# Mutating a minibinder against a DUF1659 protein

The target is a DUF1659 domain-containing protein from Eubacterium.

Target sequence: MAYERQKLKNELKIYLNYGEEGGKIKKKLKTFGGLSTDEAIATPEAVVRTAKALGTLMDPIISDITNVMYYDNIETA

Starting minibinder: MLSKKDKKKADKLVNTFITLKKEQGESFKDSEVAKILMMSGKSVKELSGMSKKELLKVAEDVLEKNPDAMDDL

Predicted structure:
Amino acid sequence: MAYERQKLKNELKIYLNYGEEGGKIKKKLKTFGGLSTDEAIATPEAVVRTAKALGTLMDPIISDITNVMYYDNIETA
Amino acid sequence: MLSKKDKKKADKLVNTFITLKKEQGESFKDSEVAKILMMSGKSVKELSGMSKKELLKVAEDVLEKNPDAMDDL
Repeated sequence: MAYERQKLKNELKIYLNYGEEGGKIKKKLKTFGGLSTDEAIATPEAVVRTAKALGTLMDPIISDITNVMYYDNIETA
Repeated sequence: MLSKKDKKKADKLVNTFITLKKEQGESFKDSEVAKILMMSGKSVKELSGMSKKELLKVAEDVLEKNPDAMDDL
């Protein structure tokens, strides 16, 4: 009985700050596809540069940049 | 026929596409920006081979025919 893990996708999570409303900070999370699953390509520097490029298409200030790597867990014969 | 504002949007879209291609390699084809540009009917392979000037014409045509294409970004 053997098992393996395969990288499925790498999602970019951009947290956006829309400023204060009613004494509270208005924030939203936007998720983008298209990060490389190869960590040698999707380095922290590359991920931040990717997020900043997407940020030029949006009005709010980027507060946080994260990514989420998804894996398939597979039982092999 | 595009407004000055929409031409600026096209320029930003193209610049972002070029950066995504540079920073993420083959996976940039799965990006929302690539999907918007593919509304032109061009493949990711075709778009990847285009100059910035060619990409701008594609982006402007997409935004002219699909004014709401960038609303989900």

Every structure and binding outcome here comes from computation, not from experiment.

## The first two binder helices

Is predicted binding to the target preserved, improved or reduced following E23D in the binder?

Result: Greatly reduced. Glu23, in the binder's first helix, lies against the target's Ala46 and Arg49 and forms a salt bridge with that arginine. Aspartate keeps the negative charge but is one methylene shorter, and this candidate cannot be placed reliably on the target. Charge alone seems insufficient without the reach of glutamate. The starting design remains the incumbent, the best so far and the one on which candidates are built.

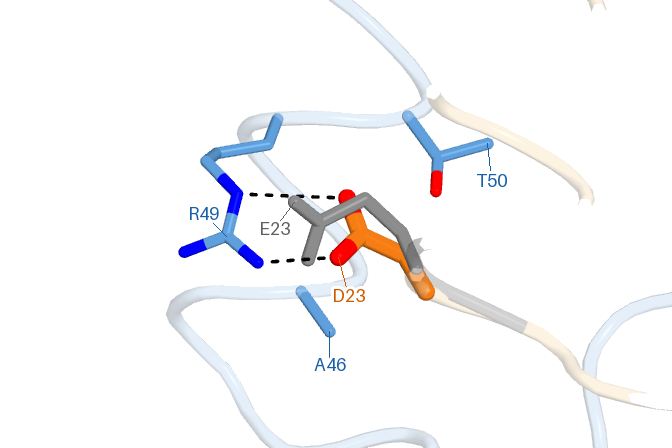
E23D beside target Ala46, Arg49 and Thr50, with the old side chain in gray, the new one in orange and the target's residues in blue. Only one of the repeated predictions is pictured each time, with dashes for its possible hydrogen bonds; the text counts only contacts that most of the models share.

What consequence does Q24F have for the modelled binding of the binder to the target?

Result: Predicted binding becomes much weaker. Gln24, also in the first helix, rests on target Leu35 and hydrogen-bonds to target Thr50 and the backbone of Ser36. Phenylalanine replaces its amide with a bulky ring that can make neither bond. That mismatch is a likely reason why no dependable complex emerges, and the mutation is dropped.

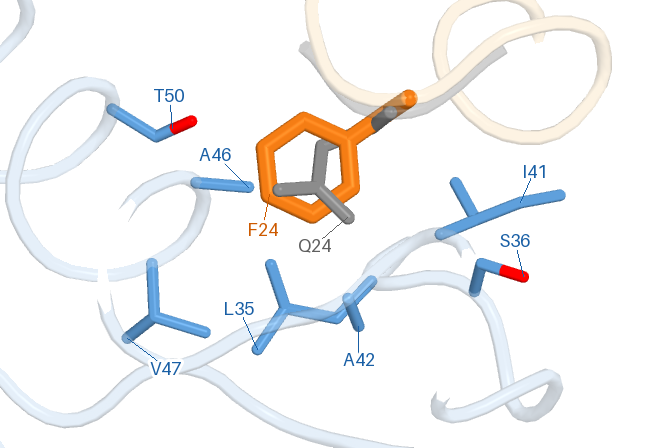
Q24F among target Leu35, Ser36, Ile41, Ala46 and Thr50.

Is the effect of E23A on computed interface affinity enhancing, neutral or detrimental?

Result: Strongly detrimental. Alanine removes both the carboxylate that pairs with target Arg49 and most of the chain that lies along target Ala46 and Arg49. The binder's position becomes uncertain, as it does with aspartate. Together, these single mutations suggest that the site depends on glutamate's full side chain, so Glu23 stays.

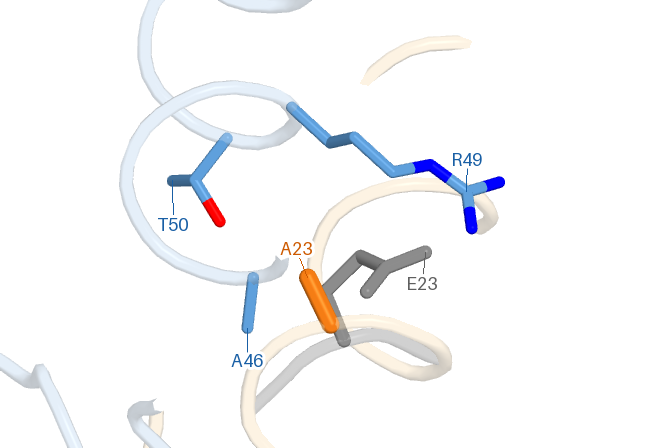
E23A with target Ala46, Arg49 and Thr50.

Following S27T, is binding expected to be preserved, improved or reduced?

Result: Sharply reduced. Ser27, in the binder's second helix, sits against target Ser36 and hydrogen-bonds to the target backbone at Gly34 and Ser36. Threonine keeps the hydroxyl and all these contacts while adding a methyl group. Elsewhere, the backbone of binder Leu73 loses its hydrogen bond to target Lys30. The extra bulk may shift the fit, but the local contacts do not explain so large a decline. The incumbent stands.

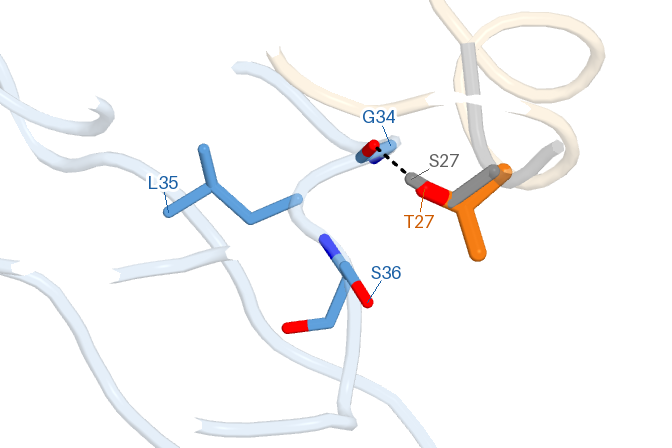
S27T next to target Gly34, Leu35 and Ser36.

What do K12Y, Q24M and E32D together do to predicted binding?

Result: It becomes much weaker. Binder Lys12, in the first helix, only grazes target Thr56 and Leu57. Binder Glu32, in the third, leans on target Phe32 and hydrogen-bonds to the backbone of target Gly33. Tyrosine adds a ring at the margin, methionine removes the amide of Gln24, and aspartate shortens the reach of position 32. The candidate has no trustworthy placement and is discarded, with no way to apportion the blame.

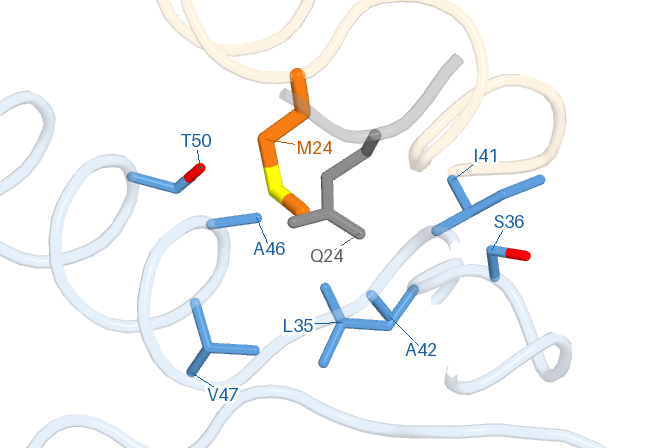
Q24M near target Leu35, Ser36, Ala46 and Thr50.

## Around target Leu54, Leu57 and Phe32

How does L20M classify for predicted interface affinity: enhancing, neutral or detrimental?

Result: Enhancing. Leu20, in the binder's first helix, nestles against target Thr50 and Leu54, and methionine keeps the same partners. Its unbranched, flexible chain may adapt better to this largely nonpolar patch. The contacts themselves do not account for the gain, since binder Thr16 loses a hydrogen bond to target Thr56 and binder Gln24 loses its packing against target Thr50. This candidate becomes the incumbent, and L20M is carried forward.

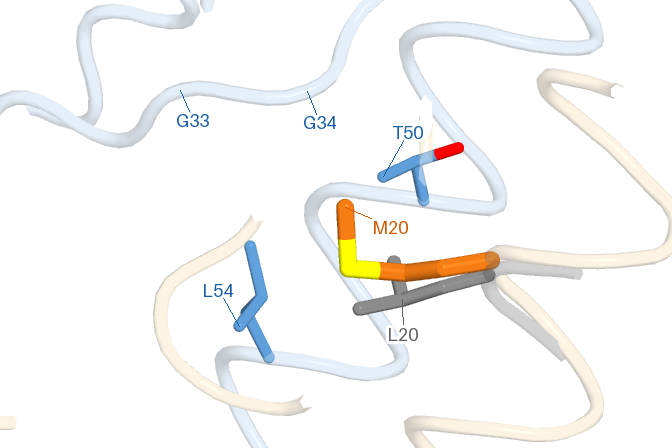
L20M with target Gly33, Gly34, Thr50 and Leu54.

Is modelled binding preserved, improved or reduced following K12H, E32H and L73A?

Result: Greatly reduced. In the incumbent, the binder's terminal Leu73 lies on target Leu57, while its backbone hydrogen-bonds to target Lys30. Alanine could keep a backbone bond but offers much less hydrophobic surface. Histidines replace the peripheral Lys12 and the Glu32 that engages target Phe32 and Gly33. No convincing complex results. Any of these mutations could contribute, and none is kept.

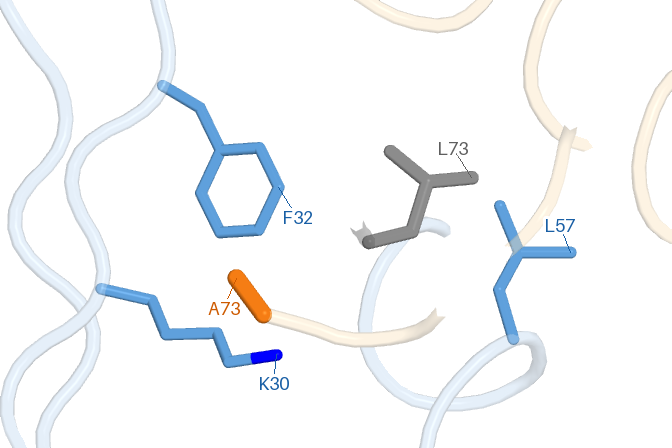
L73A near target Lys30, Phe32 and Leu57, with the candidate laid onto the earlier design's pose.

What consequence do L13Y, G25E and E32Y have for computed binding?

Result: It becomes far weaker. Binder Leu13, in the first helix, just brushes target Leu57, and binder Gly25, in a loop, just brushes target Ile41. All the replacements are larger, and the binding arrangement is left unresolved. Losing glycine's flexibility could strain the loop, or tyrosine could be a poor substitute for the carboxylate that bonds to target Gly33. These possibilities are not separated here, and the incumbent stays.

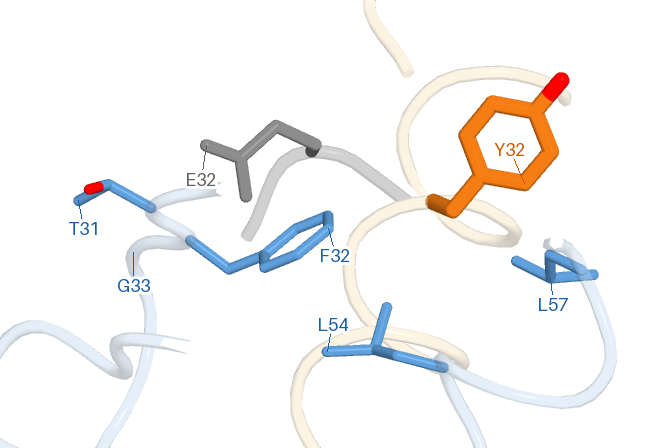
E32Y overlaid on the earlier design's pose, beside target Thr31, Phe32, Gly33, Leu54 and Leu57.

## The target loop from Gly33 to Ser36 and the nearby helix

Are K12F, F28Y and S31N together enhancing, neutral or detrimental to expected affinity?

Result: Strongly detrimental. The original binder residues all make only glancing contact: Lys12 with target Thr56 and Leu57, second-helix Phe28 with target Gly34, and loop residue Ser31 with target Gly33 and Gly34. Even so, the candidate cannot be positioned with confidence and is set aside. Such light contacts leave the result unexplained, a reminder that marginal positions are not automatically safe to change.

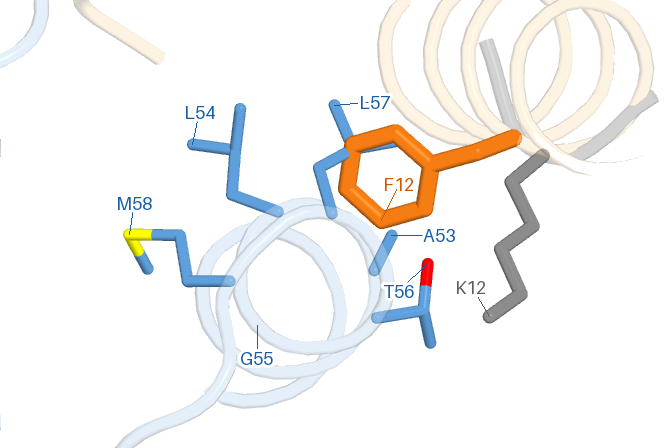
K12F near target Ala53, Thr56 and Leu57, superimposed on the earlier design's pose.

After Q24Y, S27K and S31N, is predicted binding preserved, improved or reduced?

Result: Severely reduced. In the incumbent, Gln24 contacts target Leu35 and hydrogen-bonds to target Thr50 and the backbones of Ser36 and Ala46, while binder Ser27 now simply rests against target Ser36. Tyrosine is unlikely to reproduce the amide's bonding geometry, and lysine and asparagine add bulk beside the target loop. With no reliable complex to inspect, lost bonds and crowding remain inferences. The incumbent is retained.

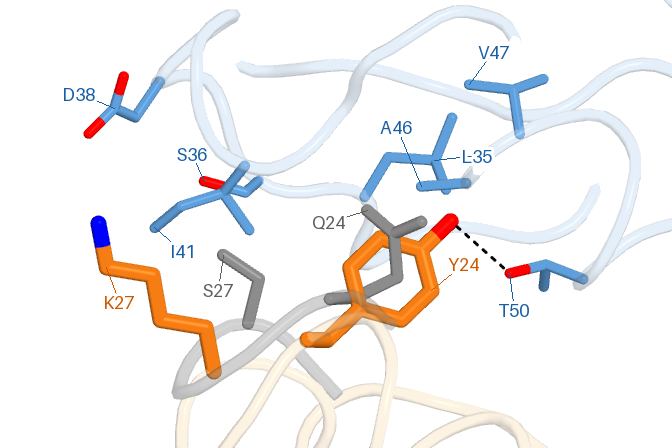
Q24Y and S27K with target Leu35, Ser36, Asp38 and Thr50.

What happens to modelled binding with L13F, F28W and S31R?

Result: It becomes much weaker. Each mutation enlarges a binder residue that only skims the target, Leu13 at target Leu57, and Phe28 and Ser31 at the target's glycine-bearing loop. The added size yields no well-defined complex. It may disturb the binder's own packing or obstruct its approach, although the old contacts cannot tell us which, if either. The candidate is dropped.

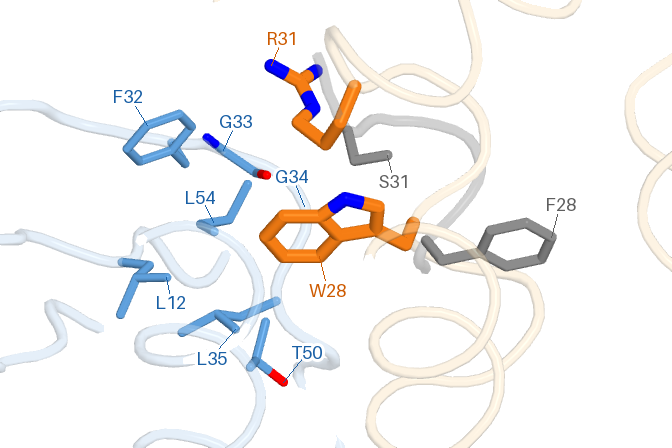
F28W and S31R near target Phe32, Gly33, Gly34, Leu35 and Leu54.

How do Q24I, S27L and S31N classify for computed affinity: enhancing, neutral or detrimental?

Result: Highly detrimental. Isoleucine cannot make the side-chain hydrogen bonds of binder Gln24, leucine puts a larger group beside target Ser36, and asparagine enlarges position 31. The binder's placement is again doubtful, and the incumbent holds. Every replacement of Gln24 so far accompanies a large loss, though only Q24F isolates that position.

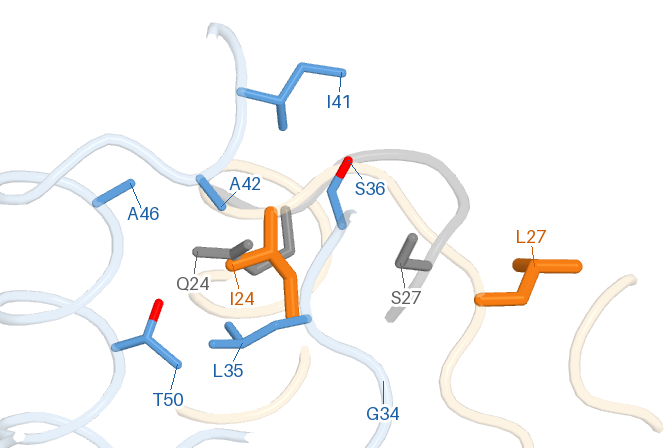
Q24I and S27L among target Gly34, Leu35, Ser36 and Thr50.

Is binding predicted to be preserved, improved or reduced following S27M?

Result: Greatly reduced. Where serine touches target Ser36, methionine instead contacts target Phe32 and Gly34, with a hydrogen bond between its backbone and that of Gly34. Binder Asp72 also gains a backbone hydrogen bond to target Lys30. However, binder Met20 leaves target Thr50, binder Gln24 and Glu32 lose their bonds to the target backbone at Ala46 and Gly33, and binder Lys22 approaches the likewise positive target Arg49. The long side chain appears to gain contacts by shifting the wider interface, and it is not kept.

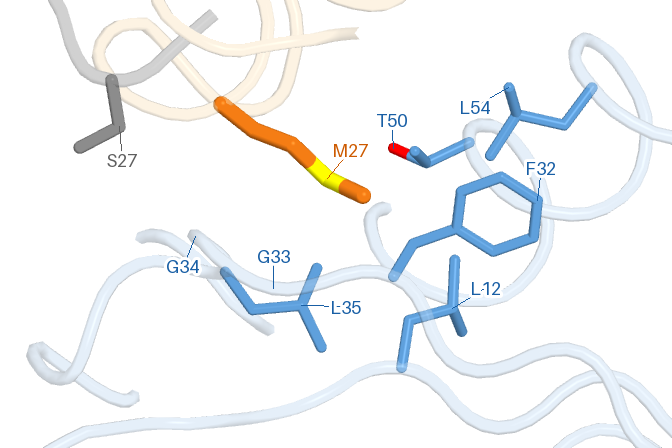
S27M with target Phe32, Gly33, Gly34 and Leu35, the old binder laid onto the new pose.

What consequence do T19A, E23D and S31K have for expected binding?

Result: It becomes far weaker. Alanine trims first-helix Thr19, which lies against target Ala53. Aspartate shortens the salt-bridge partner of target Arg49, and lysine brings length and charge near target Gly33 and Gly34. No credible placement emerges. Because E23D alone causes a large loss, this candidate says little about its other mutations. The incumbent is unchanged.

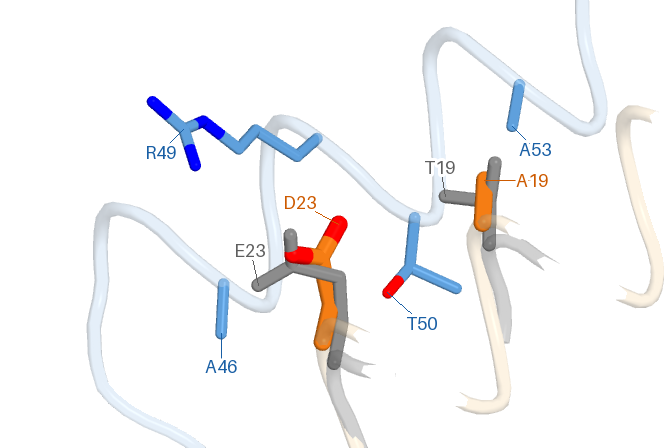
E23D and T19A beside target Ala46, Arg49, Thr50 and Ala53.

Is S27D enhancing, neutral or detrimental to modelled affinity?

Result: Detrimental, though less so than S27M. Binder Ser27 fits against target Ser36, whereas aspartate gives up that contact and makes only a faint one with target Gly34. A carboxylate is costly to shield from water without a good partner, and both its charge and its greater size may discourage a close fit. The mutation is discarded.

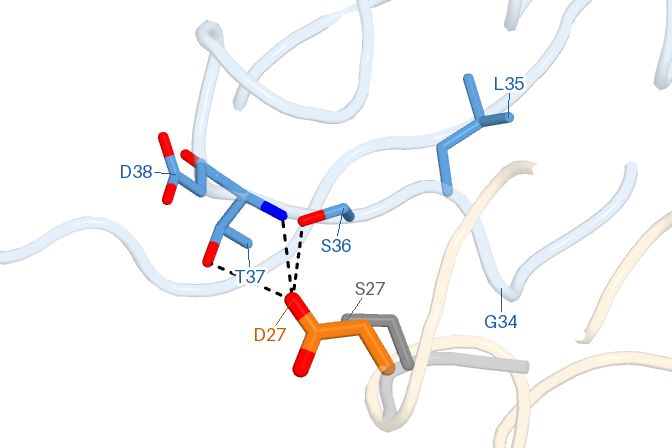
S27D alongside target Gly34, Leu35, Ser36, Thr37 and Asp38.

## The margins near target Leu57 and Gly34

Is computed binding preserved, improved or reduced following V33A?

Result: Sharply reduced. Val33, in the binder's third helix, scarcely reaches target Leu54 and Leu57, yet with alanine the complex becomes uncertain. Those slight contacts hardly explain the loss. Valine may instead support the hydrophobic packing that holds the binder's helices in position. It stays in the incumbent.

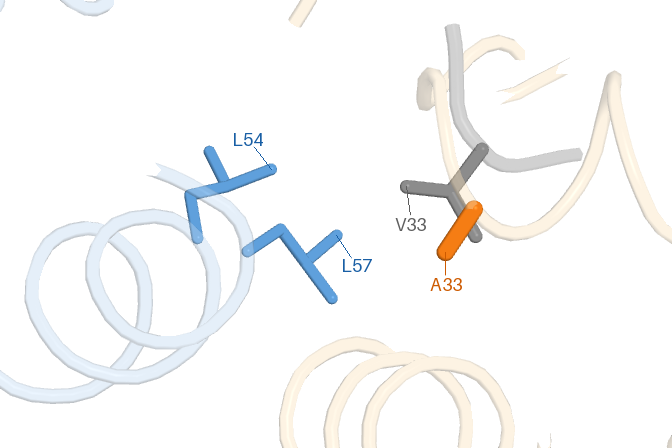
V33A with target Leu54 and Leu57.

What consequence does L13V have for predicted binding?

Result: Essentially none; it is about the same. Valine, like leucine, only brushes target Leu57 from the first helix. Neighbouring binder Lys12 gains packing against that leucine and a hydrogen bond to the backbone of target Thr56, while binder Met20 loses contact with target Leu54. These changes may offset each other. The mutation is tolerated but not carried forward.

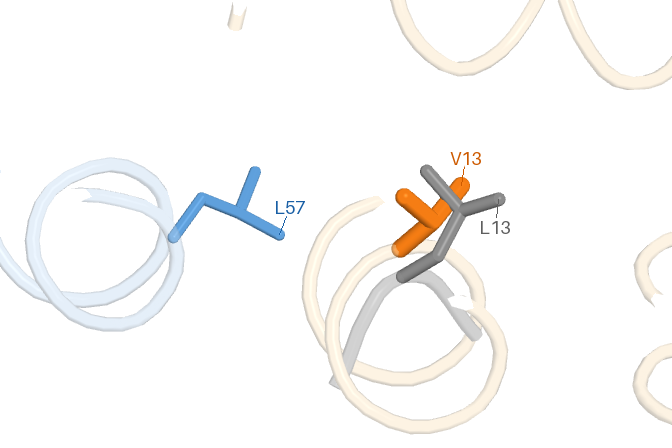
L13V next to target Leu57.

How do K12D, S27A and F28M classify for predicted interface affinity: enhancing, neutral or detrimental?

Result: Enhancing. Binder Ala27 lies against both Leu35 and Ser36 of the target, where serine meets only Ser36. Binder Asp12 and Met28 remain as peripheral as the residues they replace. Elsewhere, binder Gln24 gains packing against target Gly34 but loses its bond to the backbone of target Ala46, and binder loop residue Met70 now meets target Leu57. A small nonpolar side chain at position 27 may let the surfaces settle closer, but no mutation here is tested alone, so the credit belongs to the set. The candidate becomes the incumbent.

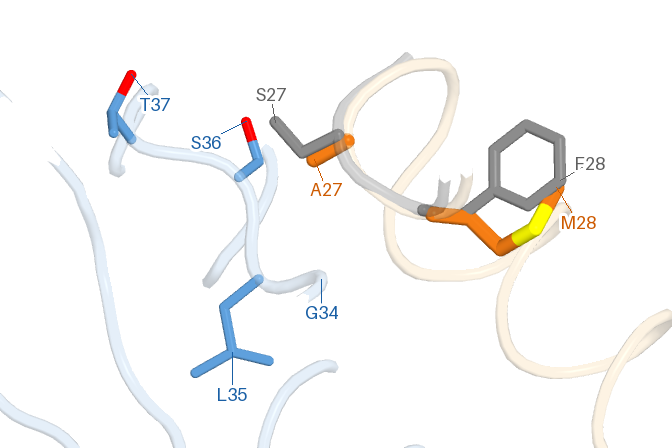
S27A and F28M beside target Gly34, Leu35, Ser36 and Thr37.

## The whole interface

The best design overall carries K12D, L20M, S27A and F28M. Its interface is modelled with confidence, and its predicted binding is far better than that of the starting design.

Final sequence: MLSKKDKKKADDLVNTFITMKKEQGEAMKDSEVAKILMMSGKSVKELSGMSKKELLKVAEDVLEKNPDAMDDL

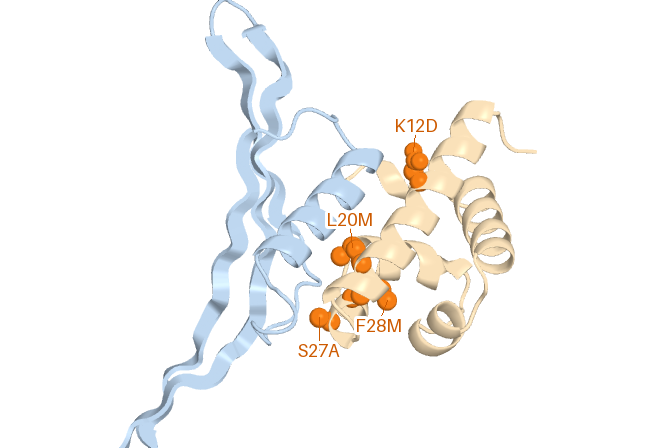
The final complex, with the target in pale blue, the binder in pale orange and the side chains that differ from the start as orange spheres.

The predictions favor a binder whose first helix lies along the target helix spanning Ala46 to Leu57. Binder Thr16 hydrogen-bonds to the backbone of target Ala53 and contacts target Leu54 and Leu57, while binder Thr19 rests on that same alanine. Position 20 does better with flexible methionine than with leucine against target Thr50 and Leu54. Position 23 favors a full-length glutamate for target Arg49, and position 24 a glutamine that can bond to target Thr50 and the Ser36 backbone.

Beside the target loop, the predictions favor a very small residue at binder position 27: serine, or alanine in the company of Asp12 and Met28. Binder Glu32 engages target Phe32 and Gly33, although it is never mutated alone. Binder Met70 and Leu73 give target Leu57 hydrophobic cover, and the Leu73 backbone bonds to target Lys30.

The predictions argue against shortening binder Glu23, replacing the Gln24 amide with a ring or a nonpolar chain, putting anything larger than serine at position 27, or trimming Val33 to alanine. Combinations that add bulk at the lightly contacting binder positions 12, 13, 28 and 31 are also disfavored.